# Mutating a minibinder against an ArsR family transcriptional regulator

Target, from a Candidatus Bathyarchaeota archaeon: MRGKKRSLWKDLEDGFGGGSRFRILLHLALHPEEAHTKYALVKATGVRTPSVEEQLKTLVNMGWVKEYPFTPKTYQINKEHKIVRAFMEFLEKIRWSTESGSPSPRIHRLLK

Starting 79-residue binder: QERAELVREAIEAAKDYSEEVREFVRELADLFKNEEELASEIKRILLESGSPNSAEFQAARLLAMVLIARQLEREEEEQ

The two are predicted to dock like this:
């Protein structure tokens, strides 16, 4: 049985989700050195608490997010998961936001 | 070539989405000369404060998934 390619795409779809999950995942991936409470994630993403709870449970079960047993619990991106690593590498390709005076790129001309 | 394959993969991934999402996927993929520039524009769209439900945001998310899948496939081929 050689379903690895189909399995990879399904894992990507499941982990990225379609909206709220992706926003939470993106925030965690952009702040990989930090562990966040559910409250901090609600505040940072605008996703309401019940959804944050649901999406974090899924991401932890998939191994994309780590849950730490503090009080309150905190959550952090799991850099050791290969898909998460690839996502983080993709995010790091954006060198334009170096903010070291790099001009905001001429991005809007690309969409004309 | 590689760009045309990227476009084809992205359109297939967007087949169950609205025509507006599919149109954005095509436009973003066709405008870029290379994968690095496309990735940068996708990240910009994903990071801008705006509606995460917009067709532009959804198209950027789908293209990001395609690019990441291609990266992982290349890594497996190298080893």
């Amino acid at each position: 049985m050689r379903g690895k390619k189909r399995s990879l795409w399904k894992d990507l779809e499941d982990g990225f989700g379609g909206g709220s999950r992706f926003r939470i995942l993106l925030h965690l991936a952009l702040h990989p050195e930090e562990a966040h409470t559910k409250y901090a994630l609600v505040k940072a993403t605008g996703v309401r608490t019940p959804s944050v709870e649901e999406q974090l449970k899924t991401l932890v079960n998939m191994g994309w997010v780590k849950e730490y047993p503090f009080t309150p619990k905190t959550y952090q991106i799991n850099k050791e998961h290969k898909i998460v690593r690839a996502f983080m590498e993709f995010l790091e390709k954006i060198r334009w936001s170096t903010e070291s005076g790099s001009p905001s790129p001429r991005i809007h001309r690309l969409l004309k | 070539q590689e760009r045309a394959e990227l476009v084809r993969e992205a359109i297939e991934a967007a087949k169950d989405y609205s025509e507006e999402v599919r149109e954005f996927v095509r436009e973003l993929a066709d405008l870029f000369k290379n994968e690095e520039e496309l990735a940068s524009e996708i990240k910009r769209i994903l990071l801008e404060s705006g509606s995460p439900n917009s067709a532009e945001f959804q198209a950027a998310r789908l293209l990001a998934m395609v690019l990441i899948a291609r990266q992982l496939e290349r890594e497996e081929e190298e080893q």

The site was largely hydrophobic: binder helices 3 and 4 lay against target residues including W9, L12, F16, F22, F87, F90 and I94, with charged K82 and E89 nearby. All structures and outcomes here were computed, not measured in a lab. Each trial mutated the current lead, meaning the best design so far, and was compared with it.

## Trial 1: A39Y

Binder A39, on helix 3, touched target F90. Tyrosine was predicted to improve binding and was carried forward. In a shifted pose it reached target K93 and I94 as well as F90, probably covering nonpolar surface beyond a methyl group's reach.

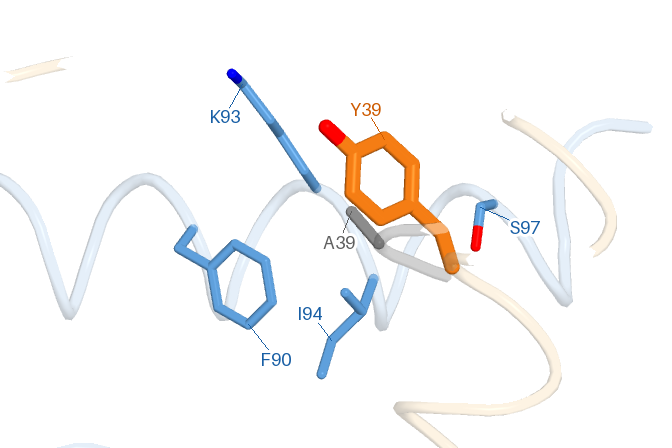
A39Y, with the old side chain gray, the new one orange, and target F90, K93, I94 and S97 blue. Throughout, dashed lines are the polar contacts of just the one model drawn; a bond that most other predictions lack is treated as absent in the text.

## Trial 2: L62M

On helix 4, binder L62 only grazed target W9. The methionine variant underperformed in silico. Its contact with W9 was just as marginal, leaving the decline unexplained.

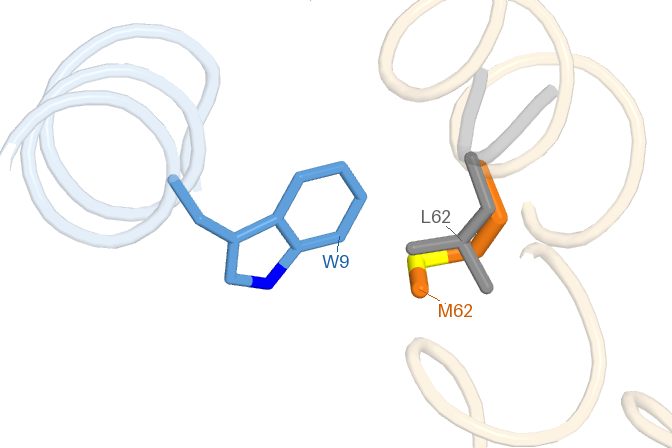
L62M beside target W9.

## Trial 3: K43R

Binder K43, on helix 3, lay against target I94, R95 and T98, hydrogen bonding to T98 and the R95 backbone. Arginine left predicted binding about the same and was not kept. The backbone bond moved to target I94, suggesting that either long, positive side chain could serve.

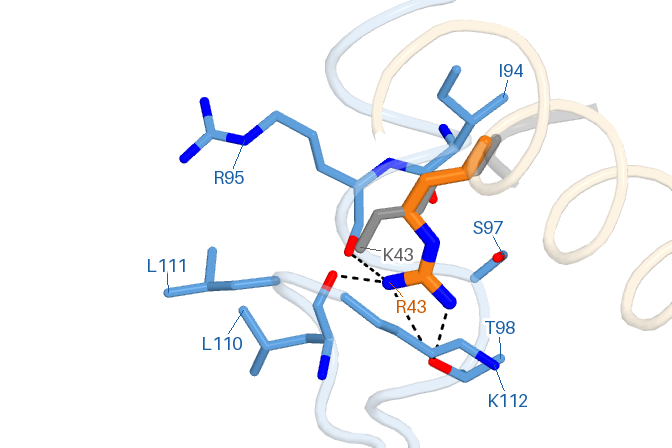
K43R with target residues including I94, R95 and T98.

## Trial 4: Y39A, K43R and L46A

Along binder helix 3, Y39 and K43 shared target I94, while L46 met target F22. The variant was expected to be a much weaker binder. The pose moved, A39 retained only target F90, and A46 scarcely reached the target. Shrinking two packing residues plausibly mattered more than the previously tolerated arginine.

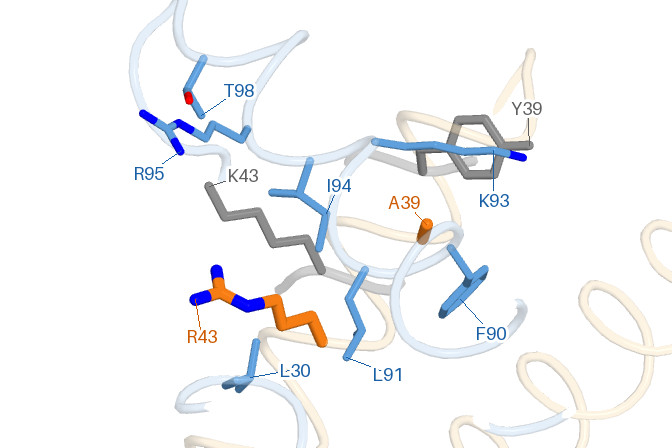
K43R and Y39A near target L30, F90, K93 and I94.

## Trial 5: P52A

Binder P52, in a loop, rested against target R23. Alanine performed about equally in silico and was not adopted. It made no lasting target contact, so the proline's contact probably contributed little.

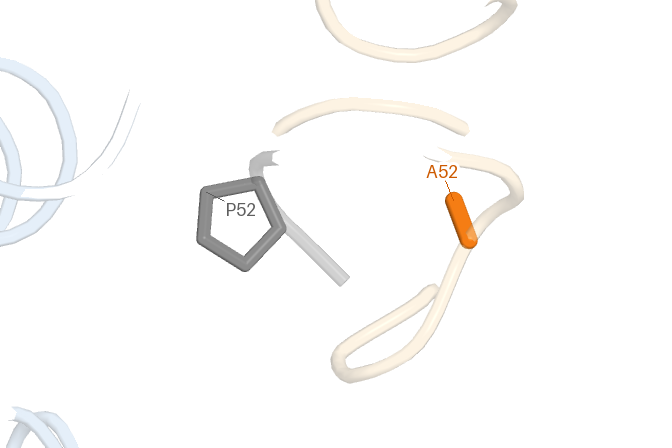
P52A, with the old binder laid onto the new pose and no target residue close enough to draw.

## Trial 6: P52E, R61I and I68N

Binder P52 touched target R23. On helix 4, R61 met target F22 and hydrogen bonded to the G17 backbone, while I68 sat among target F16, F87 and F90. By the model, the variant was far less likely to bind. It could not be placed reliably, so its contacts were unknown. Removing arginine's hydrogen bond donors or putting polar asparagine among aromatic rings could each have hurt.

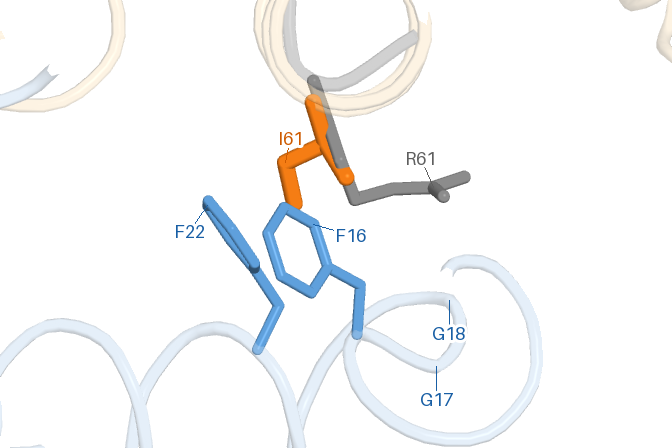
R61I laid onto the earlier pose, with target F16, G17, G18 and F22.

## Trial 7: Y39T

Binder Y39 spanned target F90, K93 and I94. Threonine was predicted to impair binding. It kept F90 and I94 but lost K93, consistent with this position benefiting from tyrosine's reach.

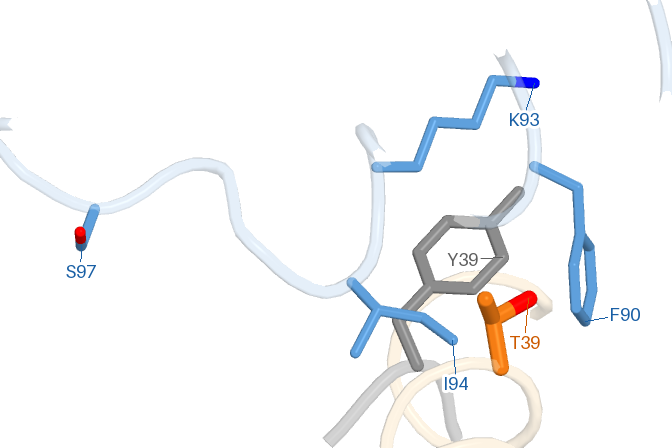
Y39T with target F90, K93, I94 and S97.

## Trial 8: E36I, L47F and L62F

On binder helix 3, E36 brushed target S97 and L47 nestled against target L26, L30 and I94; binder L62 grazed target W9. The combination underperformed badly in silico. I36 met target P103, F47 exchanged target I94 for L91, and F62 engaged W9, but the pose shifted and binder I42 left target F90. The added bulk may have disturbed the fit.

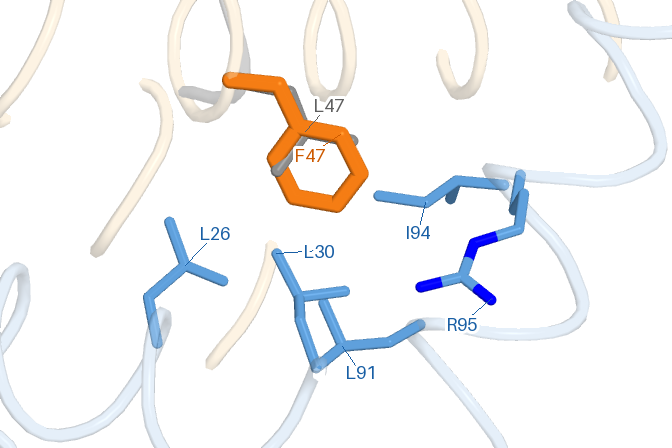
L47F among target L26, L30, L91, I94 and R95.

## Trial 9: A69V

Binder A69, on helix 4, lightly contacted target L8 and L12. Valine was about as likely to bind, by the model, and the current lead stood. V69 reached target K5, W9 and L12, while binder L72 lost target I83, so gains and losses may have cancelled.

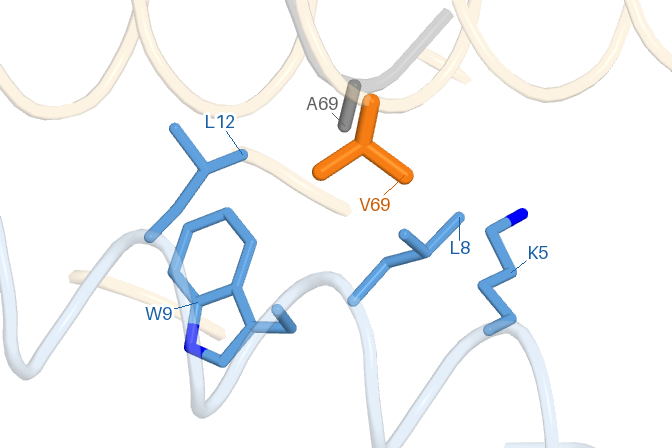
A69V facing target K5, L8, W9 and L12.

## Trial 10: R61Y

Binder R61 hydrogen bonded to the backbone of target G17 and leaned on F22. Tyrosine was expected to give a weaker binder. It contacted target F16, G18 and F22 and bonded to the G18 backbone instead. Flexible, positive arginine may suit this glycine loop better than a rigid ring.

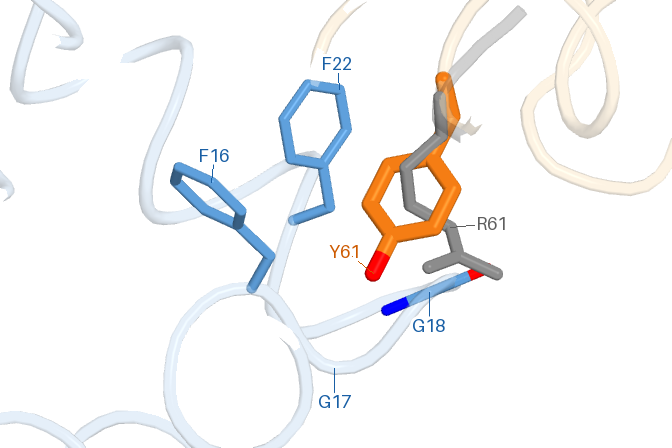
R61Y beside target F16, G17, G18 and F22.

## Trial 11: R61Y, V66A and L72F

On binder helix 4, R61 bonded to target G17, V66 touched target W9, and L72 fitted among target L8, K82, I83 and A86. These mutations were predicted to impair binding greatly. A66 and F72 kept their partners, but Y61 made no hydrogen bond, and a shifted pose cost helix 3 contacts with target F90 and I94. The other mutations probably compounded the penalty seen with R61Y alone.

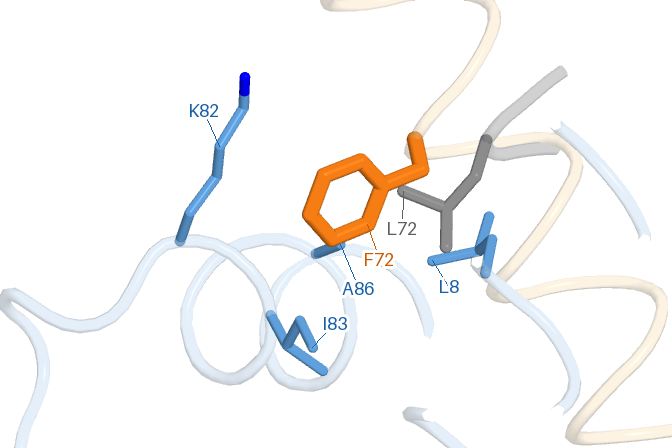
L72F among target L8, K82, I83 and A86.

## Trial 12: K43Q, M65V and L72F

Binder K43 bonded to target R95 and T98, M65 on helix 4 spanned target W9, L12, E13 and F16, and L72 bridged target L8 and the helix bearing I83. The variant was much less likely to bind, by the model. In an altered pose, Q43 kept only target I94, V65 lost target E13, and F72 lost target I83 and A86. Any of these losses could have contributed.

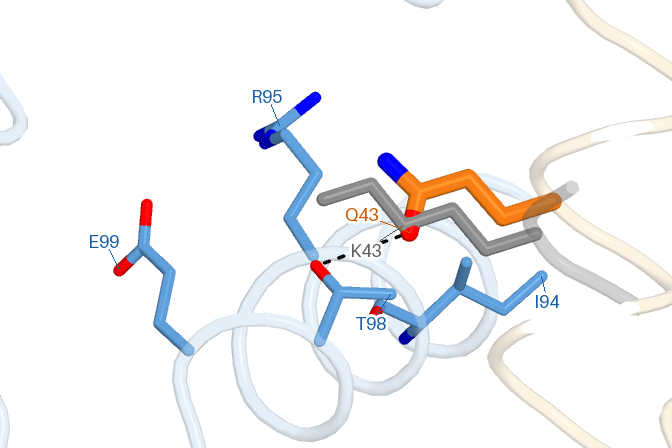
K43Q with target I94, R95, T98 and E99.

## Trial 13: L47Q, P52L and Q58F

Binder L47 contacted target L26, L30 and I94, P52 met target R23, and Q58 on helix 4 skimmed target G18. A much weaker binder was predicted. As the pose changed, Q47 moved to target W96, L52 stayed with R23, and F58 found no steady partner. Polar glutamine probably suited the leucine patch poorly, though it was not tested alone.

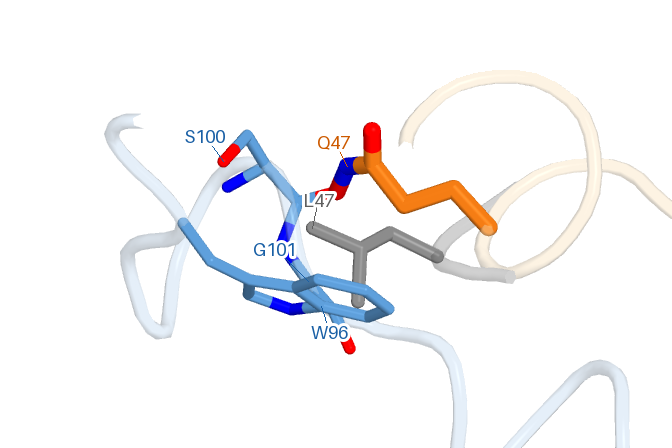
L47Q with target W96, S100 and G101, the old binder laid onto the new pose.

## Trial 14: Q79E

The binder's terminal Q79 had no stable target contact. Predicted binding was essentially unchanged, and the mutation was not kept. Glutamate also stayed unengaged, which likely made its charge unimportant.

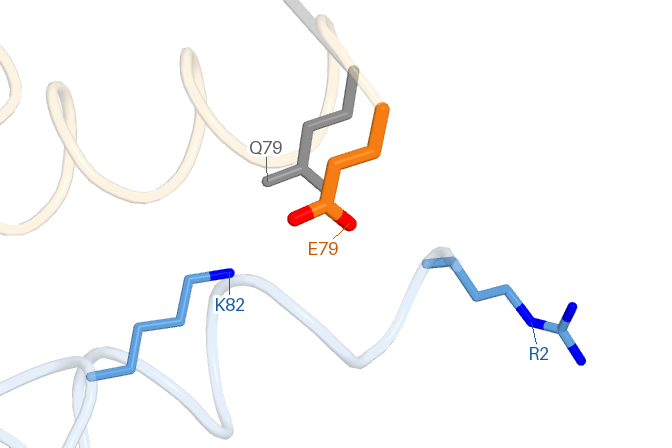
Q79E with target R2 and K82.

## Trial 15: L72H

Binder L72 sat against target L8, K82, I83 and A86. Histidine underperformed in silico. It lost I83 and A86, suggesting that a polar ring matched this mostly nonpolar spot less well than leucine.

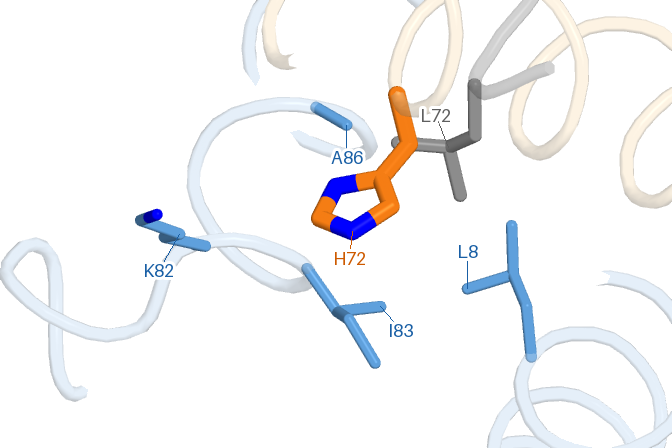
L72H near target L8, K82, I83 and A86.

## Trial 16: E37K, K43R and S49V

On binder helix 3, E37 and S49 lacked steady target contacts, while K43 engaged target I94, R95 and T98. Together the mutations outperformed the current lead in silico, and all were carried forward. K37 and V49 remained unengaged, and R43 touched I94 and R95 without lysine's hydrogen bonds. These contacts did not explain the gain, and K43R alone had been neutral.

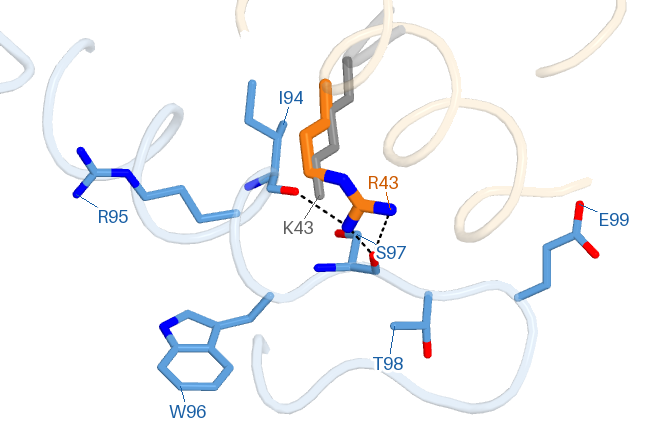
K43R beside the target stretch from I94 to E99.

## Trial 17: F24E, F57Y and A69Y

Binder F24, on helix 2, had no steady target partner; on helix 4, F57 touched target F22 and A69 now touched target W9. The variant was expected to bind about equally well and was not adopted. E24 stayed unengaged and Y57 kept F22. Y69 covered target K5, L8, W9 and L12 and bonded to the K5 backbone, while K5's salt bridge switched from binder E9 to E73. The extra contacts brought no evident net benefit.

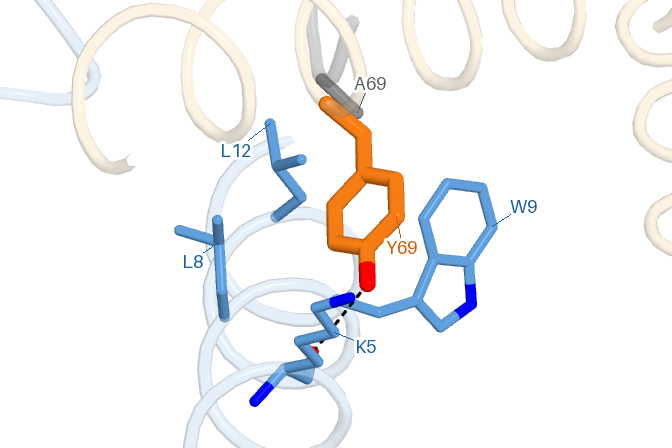
A69Y against target K5, L8, W9 and L12.

## Trial 18: E36P, F57Y and A69Y

Binder E36 just reached target T98, while F57 and A69 met target F22 and W9, respectively. This set was predicted to impair binding severely. The pose shifted, leaving P36 and Y69 without steady contacts and Y57 only brushing target F16. Since both tyrosines had been tolerated alongside F24E, proline may have disturbed helix 3.

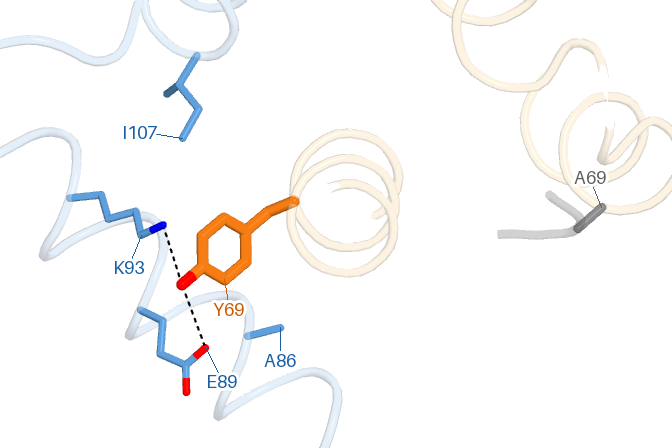
A69Y with target A86, E89, K93 and I107, the old binder laid onto the new pose.

## Trial 19: G50E, F57Y and A69Y

Binder G50, in a loop, had no lasting target contact; F57 and A69 again started on target F22 and W9. The variant underperformed in silico. E50's backbone bonded to target R23 and both tyrosines gained contacts, but the pose shifted and binder L47 left target L26 and L30 for W96. Losing that leucine packing may have outweighed the gains.

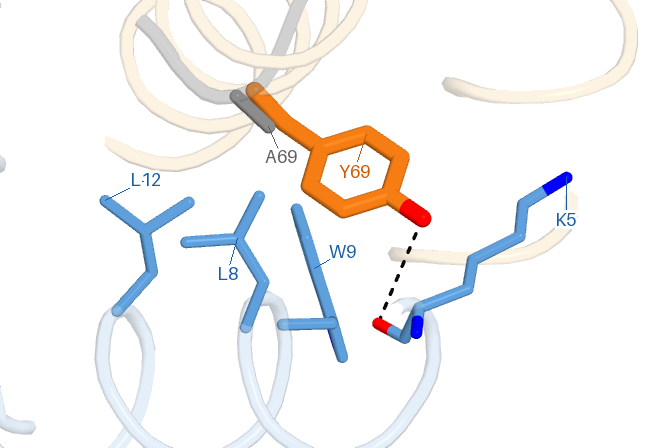
A69Y alongside target K5, L8, W9 and L12.

## The final design and what the target wants

The best design came from trial 16, carried E37K, A39Y, K43R and S49V, and was expected to be a far stronger binder than the start.

Final sequence: QERAELVREAIEAAKDYSEEVREFVRELADLFKNEEKLYSEIRRILLEVGSPNSAEFQAARLLAMVLIARQLEREEEEQ

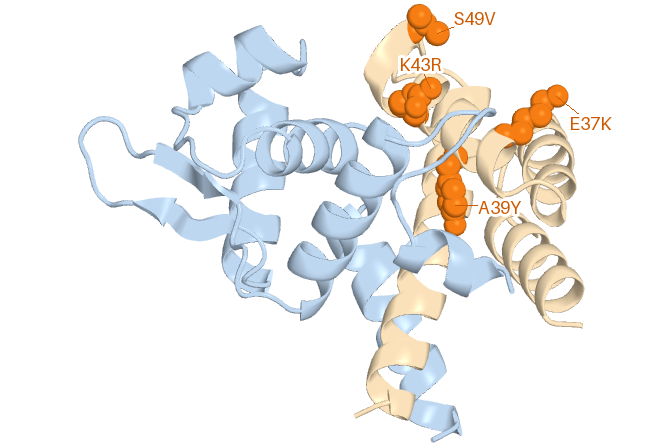
The final complex, with the target pale blue, the binder pale orange and side chains changed from the start as orange spheres.

The predictions favored a broad hydrophobic face across binder helices 3 and 4. On helix 3, that meant tyrosine at 39 over target F90 and I94, lysine or arginine at 43, and leucines at 46 and 47 against target F22, L26 and L30. On helix 4, they favored arginine at 61 for the target's glycine loop and leucine at 72 between target L8 and I83. Nonpolar binder M65 and I68 covered target W9, F16, F87 and F90, and binder E9, E75 and E76 formed salt bridges with target K5, R85, K4 and K82.

Single mutations argued against a small residue at binder position 39, tyrosine at 61, methionine at 62 and histidine at 72. Polar residues at 47 or 68, shorter ones at 46 or 65, and proline at 36 also looked worth avoiding, though they were tried only in combinations. New contacts were generally not favored when they displaced the existing hydrophobic packing.